# Antibody variants against a polymerase beta nucleotidyltransferase domain

The target was a polymerase beta nucleotidyltransferase domain-containing protein from Nitrospiraceae.

Target sequence: MGIARMQTNQVVGQNVLSLVEQKVRELARTILASESYVKIFVFGSQATGRSVTRSDIDLGIDVGHPIAPEDLAAIREALDGLPILQRVDVVDFSSVDETFKAVALQKIKNVYERQAA

Starting antibody Fv, numbered sequentially along each chain: VH: QVQLQESGPGLVKPSQTLSLTCSFSGFSLTTEGLGVGWIRQPSGKGLEWLAHIFWDDKKYYNPSLKSRLTISKDTSKNQVSLKITSVTAADTAVYFCAHLSQEGSVFGYWGQGTLVTVSS VL: DIQMTQSTSSLSASVGDRVTITCRASQSIWNVLNWYQQKPGKAVKLLIYYTNNLQSGVPSRFSGSGSGTDYTLTISSLQQEDFATYFCQQTWNRPWTFGQGTKLEIK

The predicted pose of the binder on its target:
Amino acid sequence: MGIARMQTNQVVGQNVLSLVEQKVRELARTILASESYVKIFVFGSQATGRSVTRSDIDLGIDVGHPIAPEDLAAIREALDGLPILQRVDVVDFSSVDETFKAVALQKIKNVYERQAA
Amino acid sequence: QVQLQESGPGLVKPSQTLSLTCSFSGFSLTTEGLGVGWIRQPSGKGLEWLAHIFWDDKKYYNPSLKSRLTISKDTSKNQVSLKITSVTAADTAVYFCAHLSQEGSVFGYWGQGTLVTVSS
Amino acid sequence: DIQMTQSTSSLSASVGDRVTITCRASQSIWNVLNWYQQKPGKAVKLLIYYTNNLQSGVPSRFSGSGSGTDYTLTISSLQQEDFATYFCQQTWNRPWTFGQGTKLEIK
Repeated sequence: MGIARMQTNQVVGQNVLSLVEQKVRELARTILASESYVKIFVFGSQATGRSVTRSDIDLGIDVGHPIAPEDLAAIREALDGLPILQRVDVVDFSSVDETFKAVALQKIKNVYERQAA
Repeated sequence: QVQLQESGPGLVKPSQTLSLTCSFSGFSLTTEGLGVGWIRQPSGKGLEWLAHIFWDDKKYYNPSLKSRLTISKDTSKNQVSLKITSVTAADTAVYFCAHLSQEGSVFGYWGQGTLVTVSS
Repeated sequence: DIQMTQSTSSLSASVGDRVTITCRASQSIWNVLNWYQQKPGKAVKLLIYYTNNLQSGVPSRFSGSGSGTDYTLTISSLQQEDFATYFCQQTWNRPWTFGQGTKLEIK
């Protein structure tokens, strides 16, 4: 644990998931502003804080149709800029098969939701 | 002890390519999470972020200059290079390289800077 | 892009004074805000990262605070070596942007 590790410990008063959630809410209101339906959630196993540093927050996004490739790329780039050690893996849930969905949706944490009437 | 040193041409003619090298010690880009960035400061002006590169070769560029910038690393030599194409007088500045911490958003240690003047 | 504004470009103070330098972001940056010190002929020095974390080797008279869009750097008892230019920087969104600087001068 060198000097570099001590410099990277955390942002003031914020844990890793809180920063991801704040960024996600911003992206939902900007990149996905035109979508009438948006659901964003964390899924997958919750490793303890002692997991390999590049594992790993799995983020699911569902807008009711495939997300435009340029929008998905912009979302990934923005999340990659967060001051955290973990990678954020973004999955477009309208593009995965039903077997994957059934497993992934067994345990989720909702982060953002927008629904038209 | 982290140290960084910039080297560059001092004088470059308009329309040419500016090439800068950052040589560093006290850390390596084999270490996960570390990176090197480039920042410039025109005379009497503020600081402008240009680009940075991480250990895993991910690269990020200021969009206002992106088409003119190329960043690269040579991990075995502990060097990071920046090229700026088609330079003009607006590119005259002191150029700094800096260590980028493991969470990727803090410039922990800076070089002394190198002045580059673009003049015919 | 997120604009960072340091409303005071130059500030005069005496040794021993308490000095506060302010920085305002054009949108919320969630405490992802760093402070740097620049002296002529020297490498830029990181003072504070992520609003209030003191960099190793920086004297405890330096502190930072703030939230949302409004941030401050405080020097509790100004020393001779503290006369310099101070920059804030946000790294919440790329492009990463700096305030224009606040030059702290001897009164």

All structures and binding effects described here were predicted by computation, and none was measured in a laboratory.

Round 1. The edit H:S105->K, in CDR-H3, was predicted to be neutral (H: and L: mark the antibody's heavy and light chains, and target residues have no prefix). Serine had only grazed P83, whereas the longer lysine lay against G81 and P83 and hydrogen-bonded to the backbone of D80. The antibody also moved, and the added contacts brought no net benefit. The starting design remained the reference, the best design so far and the basis for the next edit.

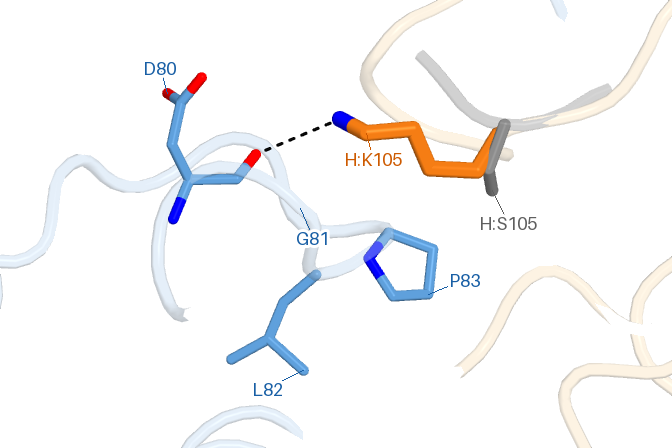
H:S105->K is shown near D80, G81, L82 and P83, with the old side chain gray, the new one orange and target residues blue. Dashes in these pictures mark polar contacts in a single prediction; only those that persist from model to model count as bonds in the text.

Round 2. Combining L:W30->Q in CDR-L1 with L:N93->I in CDR-L3 made the modelled interaction much weaker. Tryptophan had rested against Q22, and asparagine had hydrogen-bonded to K23 and E26 on the same target helix. The variant could not be placed reliably. Glutamine lacks a broad aromatic face and isoleucine has no polar side-chain group, so either edit could have been responsible.

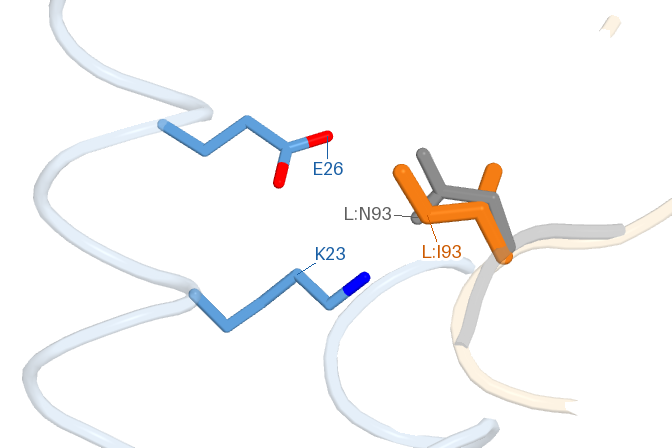
L:N93->I is overlaid on the reference pose beside K23 and E26.

Round 3. The predicted effect of L:W92->F, in CDR-L3, was strongly negative. This tryptophan had nestled against Q22, K23 and L82, with a backbone hydrogen bond to K23 and another hydrogen bond to E26. Phenylalanine's contacts were uncertain, but its smaller ring and lack of an indole NH suggested that aromatic character alone was not enough here.

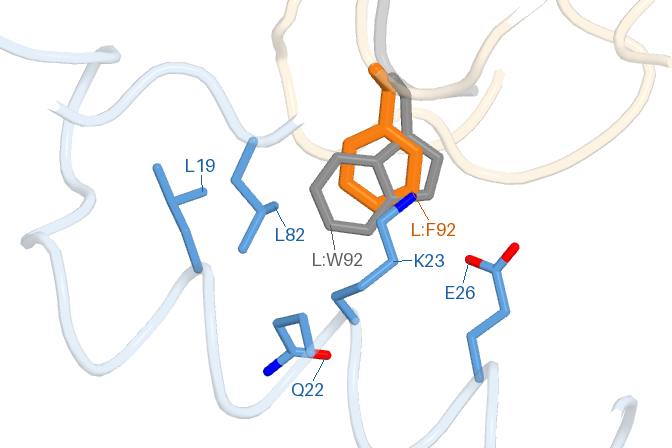
L:W92->F is laid onto the reference pose among L19, Q22, K23, E26 and L82.

Round 4. Together, H:Y60->I in CDR-H2 and L:N93->R were predicted to be highly deleterious. Tyrosine had only brushed E77 and D80, while asparagine had bonded to both K23 and E26. No dependable arrangement emerged for the variant. Arginine may have been too long for that spot or repelled by the positive K23, but its effect could not be separated from the heavy-chain edit.

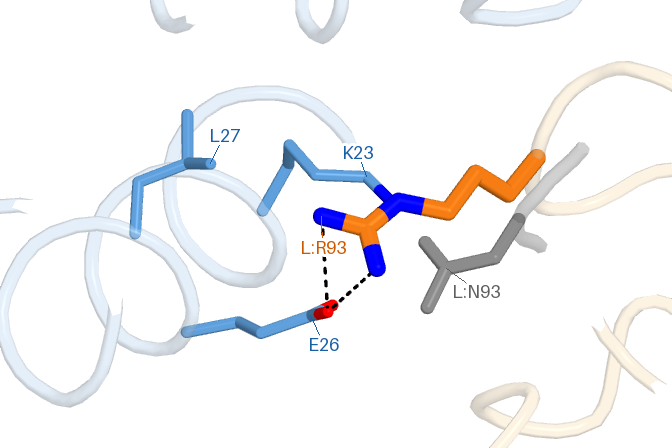
L:N93->R appears with K23, E26 and L27 of the target.

Round 5. With H:K58->H, in CDR-H2, the modelled interaction became far weaker. Lysine had formed a salt bridge with D80, and the histidine variant had no well-defined position on the target. Histidine is shorter and mostly uncharged at neutral pH, so loss of the charge pair was a likely cause.

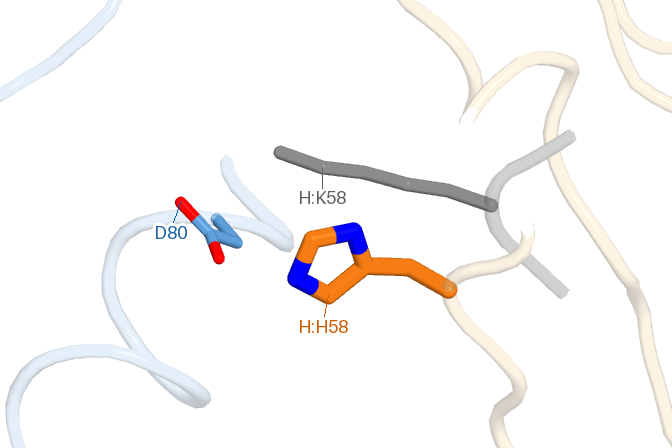
H:K58->H is shown beside the target's D80.

Round 6. The CDR-H3 edit H:Y109->K had a negative predicted effect. Tyrosine had made only marginal contact with I3, near the target's N terminus, and the variant's placement was doubtful. An aromatic ring may suit that hydrophobic neighbor better than a charge does, although so light a contact did not really explain the loss.

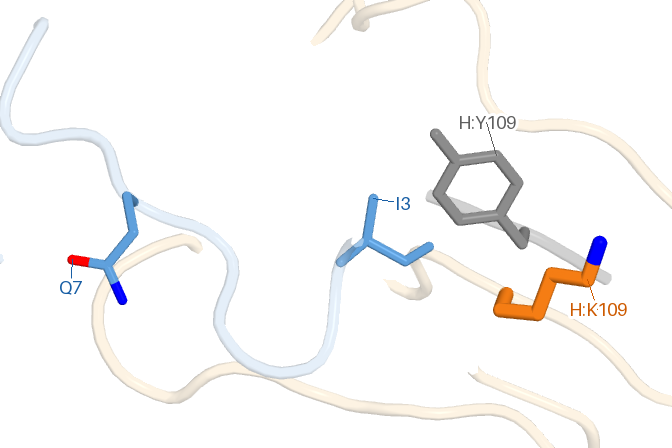
H:Y109->K is drawn with I3 and Q7.

Round 7. Pairing L:N53->L in CDR-L2 with L:N93->K greatly weakened the modelled interaction. L:N53 had scarcely reached Q10, whereas L:N93 had hydrogen-bonded to K23 and E26. The new contacts could not be trusted. Every variant that replaced L:N93 had fared badly, which suggested a preference for a small, neutral amide between those opposite charges. Each had also carried a second edit, however, so this remained an inference.

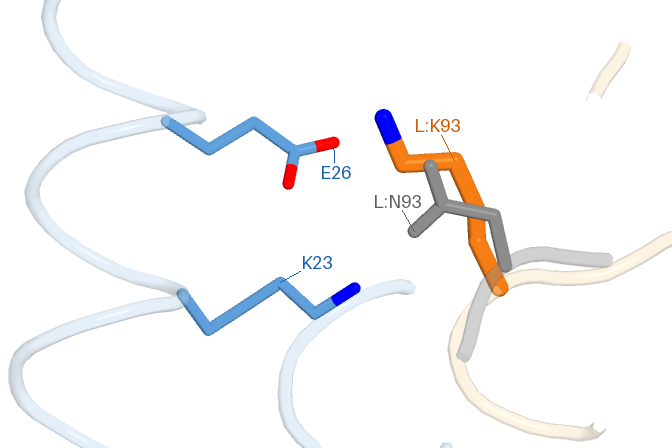
L:N93->K is superimposed on the reference pose next to K23 and E26.

Round 8. In CDR-L1, L:V32->Y was predicted to be strongly deleterious. Valine had sat against the ring of P83, a compact hydrophobic pairing. Tyrosine may have been too bulky for that space, though the resulting complex was too uncertain to confirm a clash.

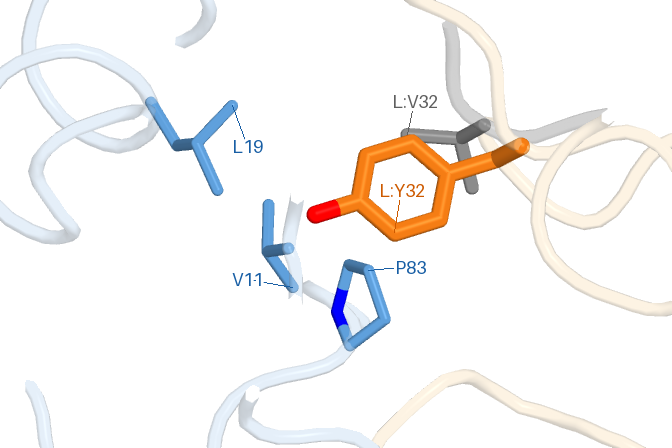
L:V32->Y is shown with V11, L19 and P83 of the target.

Round 9. The edit H:K58->F had a large negative predicted effect. Phenylalanine cannot reproduce lysine's salt bridge with D80, and the variant found no convincing fit. Taken with the histidine result, this pointed to a need for a positive charge on a flexible side chain.

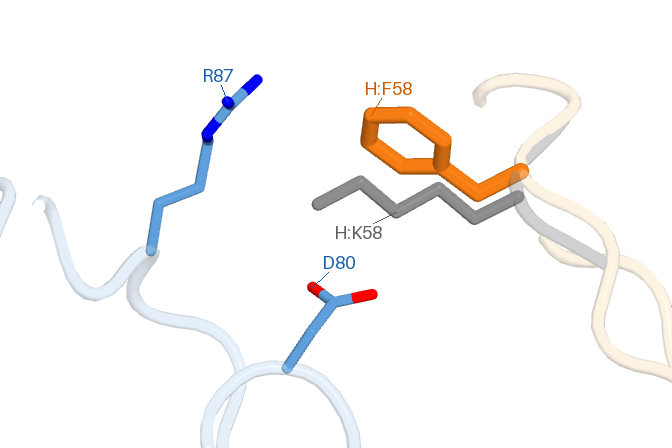
H:K58->F appears alongside D80 and R87.

Round 10. The modelled interaction was much weaker after L:W92->D. Where aspartate would sit was unresolved, but it offers little of the surface that tryptophan had laid against Q22, K23 and L82, and its charge could repel E26. Both replacements at this position were consistent with a need for a large ring that can also donate a hydrogen bond.

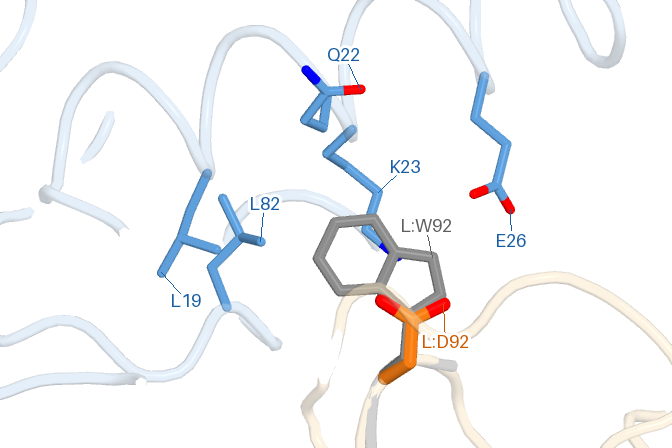
L:W92->D is overlaid on the reference pose with L19, Q22, K23, E26 and L82.

Round 11. Making H:K58->H along with H:Q102->N, in CDR-H3, was predicted to be highly deleterious. Lysine had paired with D80, while glutamine had only skimmed A4 and R5. The variant gave no reliable geometry. Because H:K58->H alone had caused a large loss in round 5, little could be learned about shortening H:Q102. The starting design was still the reference.

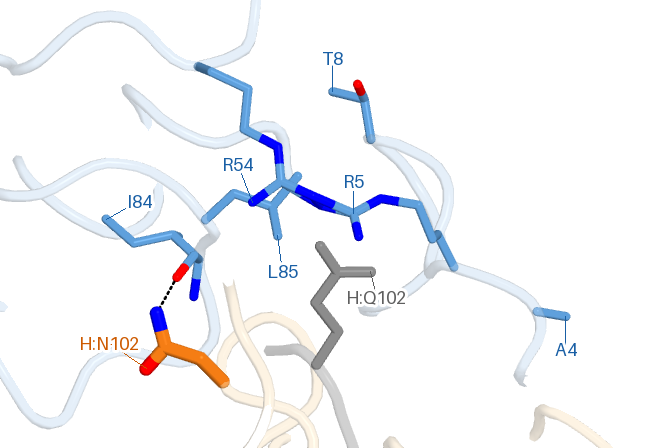
H:Q102->N is drawn among A4, R5, T8, R54, I84 and L85.

Round 12. The CDR-L3 edit L:R94->K made the modelled interaction stronger, and this variant became the reference. Arginine had hydrogen-bonded to the backbone of E77, whereas lysine merely brushed G81. The antibody shifted, so that H:G104 gained a backbone-to-backbone hydrogen bond with P83 while L:Y50 lost its contact with that proline. The benefit may therefore have come from repositioning, since lysine's own contacts did not account for it.

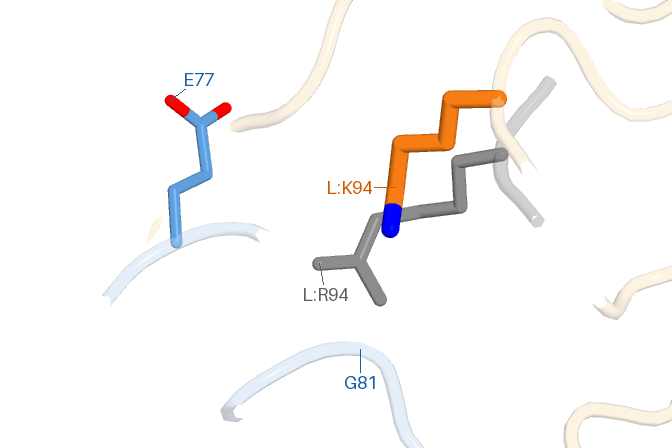
L:R94->K is shown near E77 and G81.

Round 13. The predicted effect of L:K94->N was strongly negative, so lysine was kept. Its light contact with G81 gave way to an asparagine with no persistent target contact, and the pose changed. That small difference hardly explained such a large loss. Since arginine and lysine are both positive, one possibility was a longer-range attraction to the acidic E77 and D80.

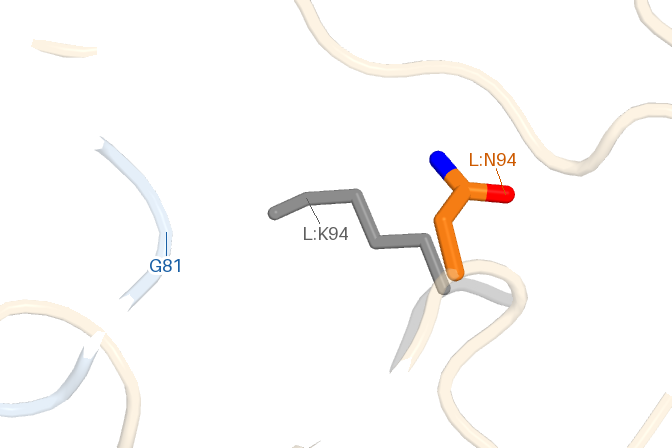
L:K94->N is shown next to G81.

Round 14. The edits H:Y60->R in CDR-H2 and H:G104->Y in CDR-H3 were jointly predicted to be beneficial, and both entered the reference. H:Y60 had by then been resting against E77. Arginine kept that contact and added salt bridges to E77 and D80, and in the adjusted pose H:K58 also settled against D80. H:Y104 retained glycine's backbone hydrogen bond with P83. Better charge pairing with the acidic helix was a plausible explanation, but neither edit was tested alone.

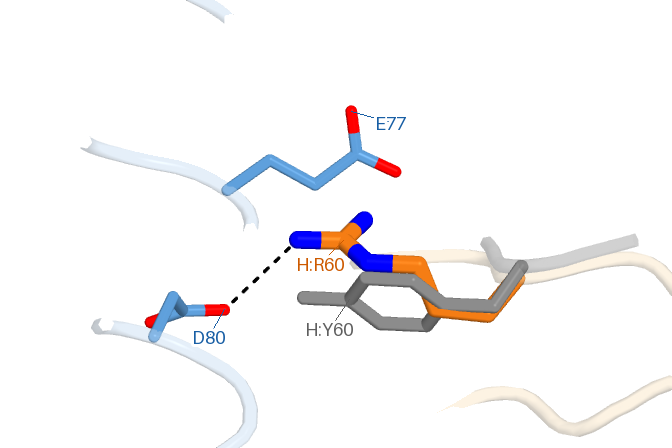
H:Y60->R appears with E77 and D80.

Round 15. With H:Q102->K the modelled interaction grew stronger, and the edit was carried forward. In the reference, glutamine had hydrogen-bonded to the backbone of I84. After a shift in pose, lysine bonded to the backbones of D80, L82 and I84. Backbone carbonyl oxygens carry partial negative charge, and those exposed where this helix gave way to a loop probably suited lysine's ammonium group.

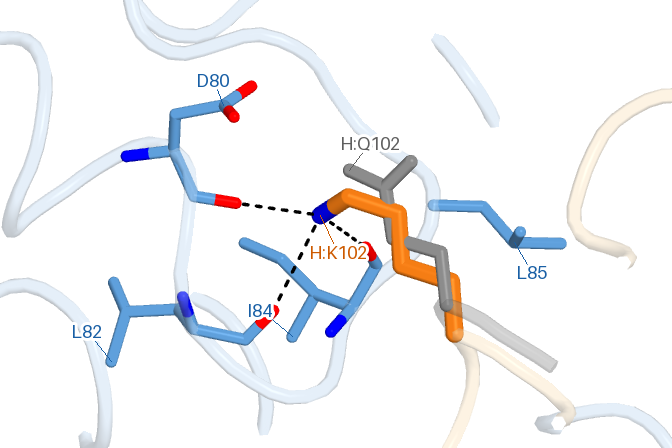
H:Q102->K is drawn with D80, L82, I84 and L85.

Round 16. The edit H:Y104->L was predicted to be deleterious, and tyrosine stayed. The backbone-to-backbone hydrogen bond with P83 was lost as the antibody moved, leaving leucine in only faint contact with the proline. Leucine has the same backbone groups, so its branched side chain may have disturbed a loop position that both glycine and tyrosine allowed. The comparison did not establish whether tyrosine was better than glycine.

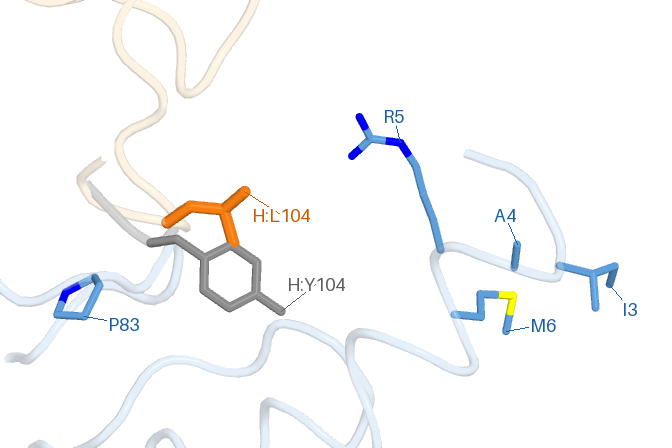
H:Y104->L is shown with I3, A4, R5, M6 and P83.

The best design overall was the reference from round 15, which carried L:R94->K, H:Y60->R, H:G104->Y and H:Q102->K. Its modelled interaction was much stronger than that of the starting design, and its interface was predicted with confidence.

Final sequence: VH: QVQLQESGPGLVKPSQTLSLTCSFSGFSLTTEGLGVGWIRQPSGKGLEWLAHIFWDDKKRYNPSLKSRLTISKDTSKNQVSLKITSVTAADTAVYFCAHLSKEYSVFGYWGQGTLVTVSS VL: DIQMTQSTSSLSASVGDRVTITCRASQSIWNVLNWYQQKPGKAVKLLIYYTNNLQSGVPSRFSGSGSGTDYTLTISSLQQEDFATYFCQQTWNKPWTFGQGTKLEIK

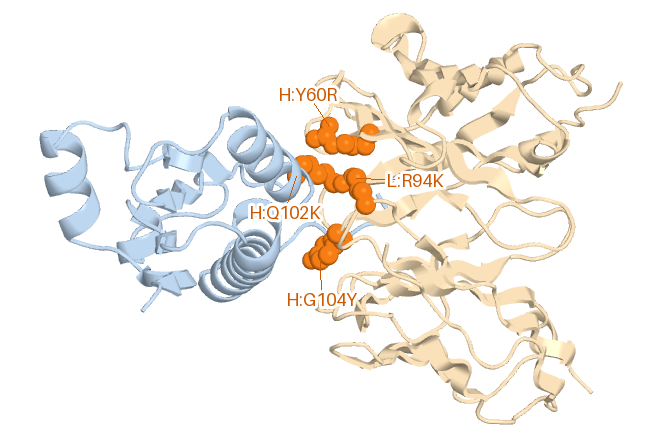
The whole final complex is shown with the target pale blue, the antibody pale orange and the side chains that differ from the start as orange spheres.

The predictions favored long, positive side chains facing the target's acidic helix: H:K58 paired with D80, and H:R60 with both E77 and D80. They also favored H:K102 against the backbone from D80 to I84, and L:K94 despite its minimal direct contact. On the helix bearing Q22, K23 and E26, the preferred arrangement was the large, hydrogen-bonding ring of L:W92, supported by the aromatic L:W30 and the small amide of L:N93, although those last two were changed only in paired edits.

Around P83, the best model placed the compact L:V32 and H:S105, together with a backbone hydrogen bond from H:Y104. H:Y109 bonded to the backbone of G2. A salt bridge from H:E32 to R54, and contacts of H:E103 with L85 and H:V106 with I3, completed the interface but were never probed by an edit.

The predictions argued against removing the positive charge at H:K58 or L:K94, shrinking L:W92, putting a bulky ring at L:V32, or exchanging H:Y104 for leucine or H:Y109 for lysine. Added positive charge was not favored everywhere, and appeared most useful where it could reach the target's carboxylates or a cluster of backbone oxygens.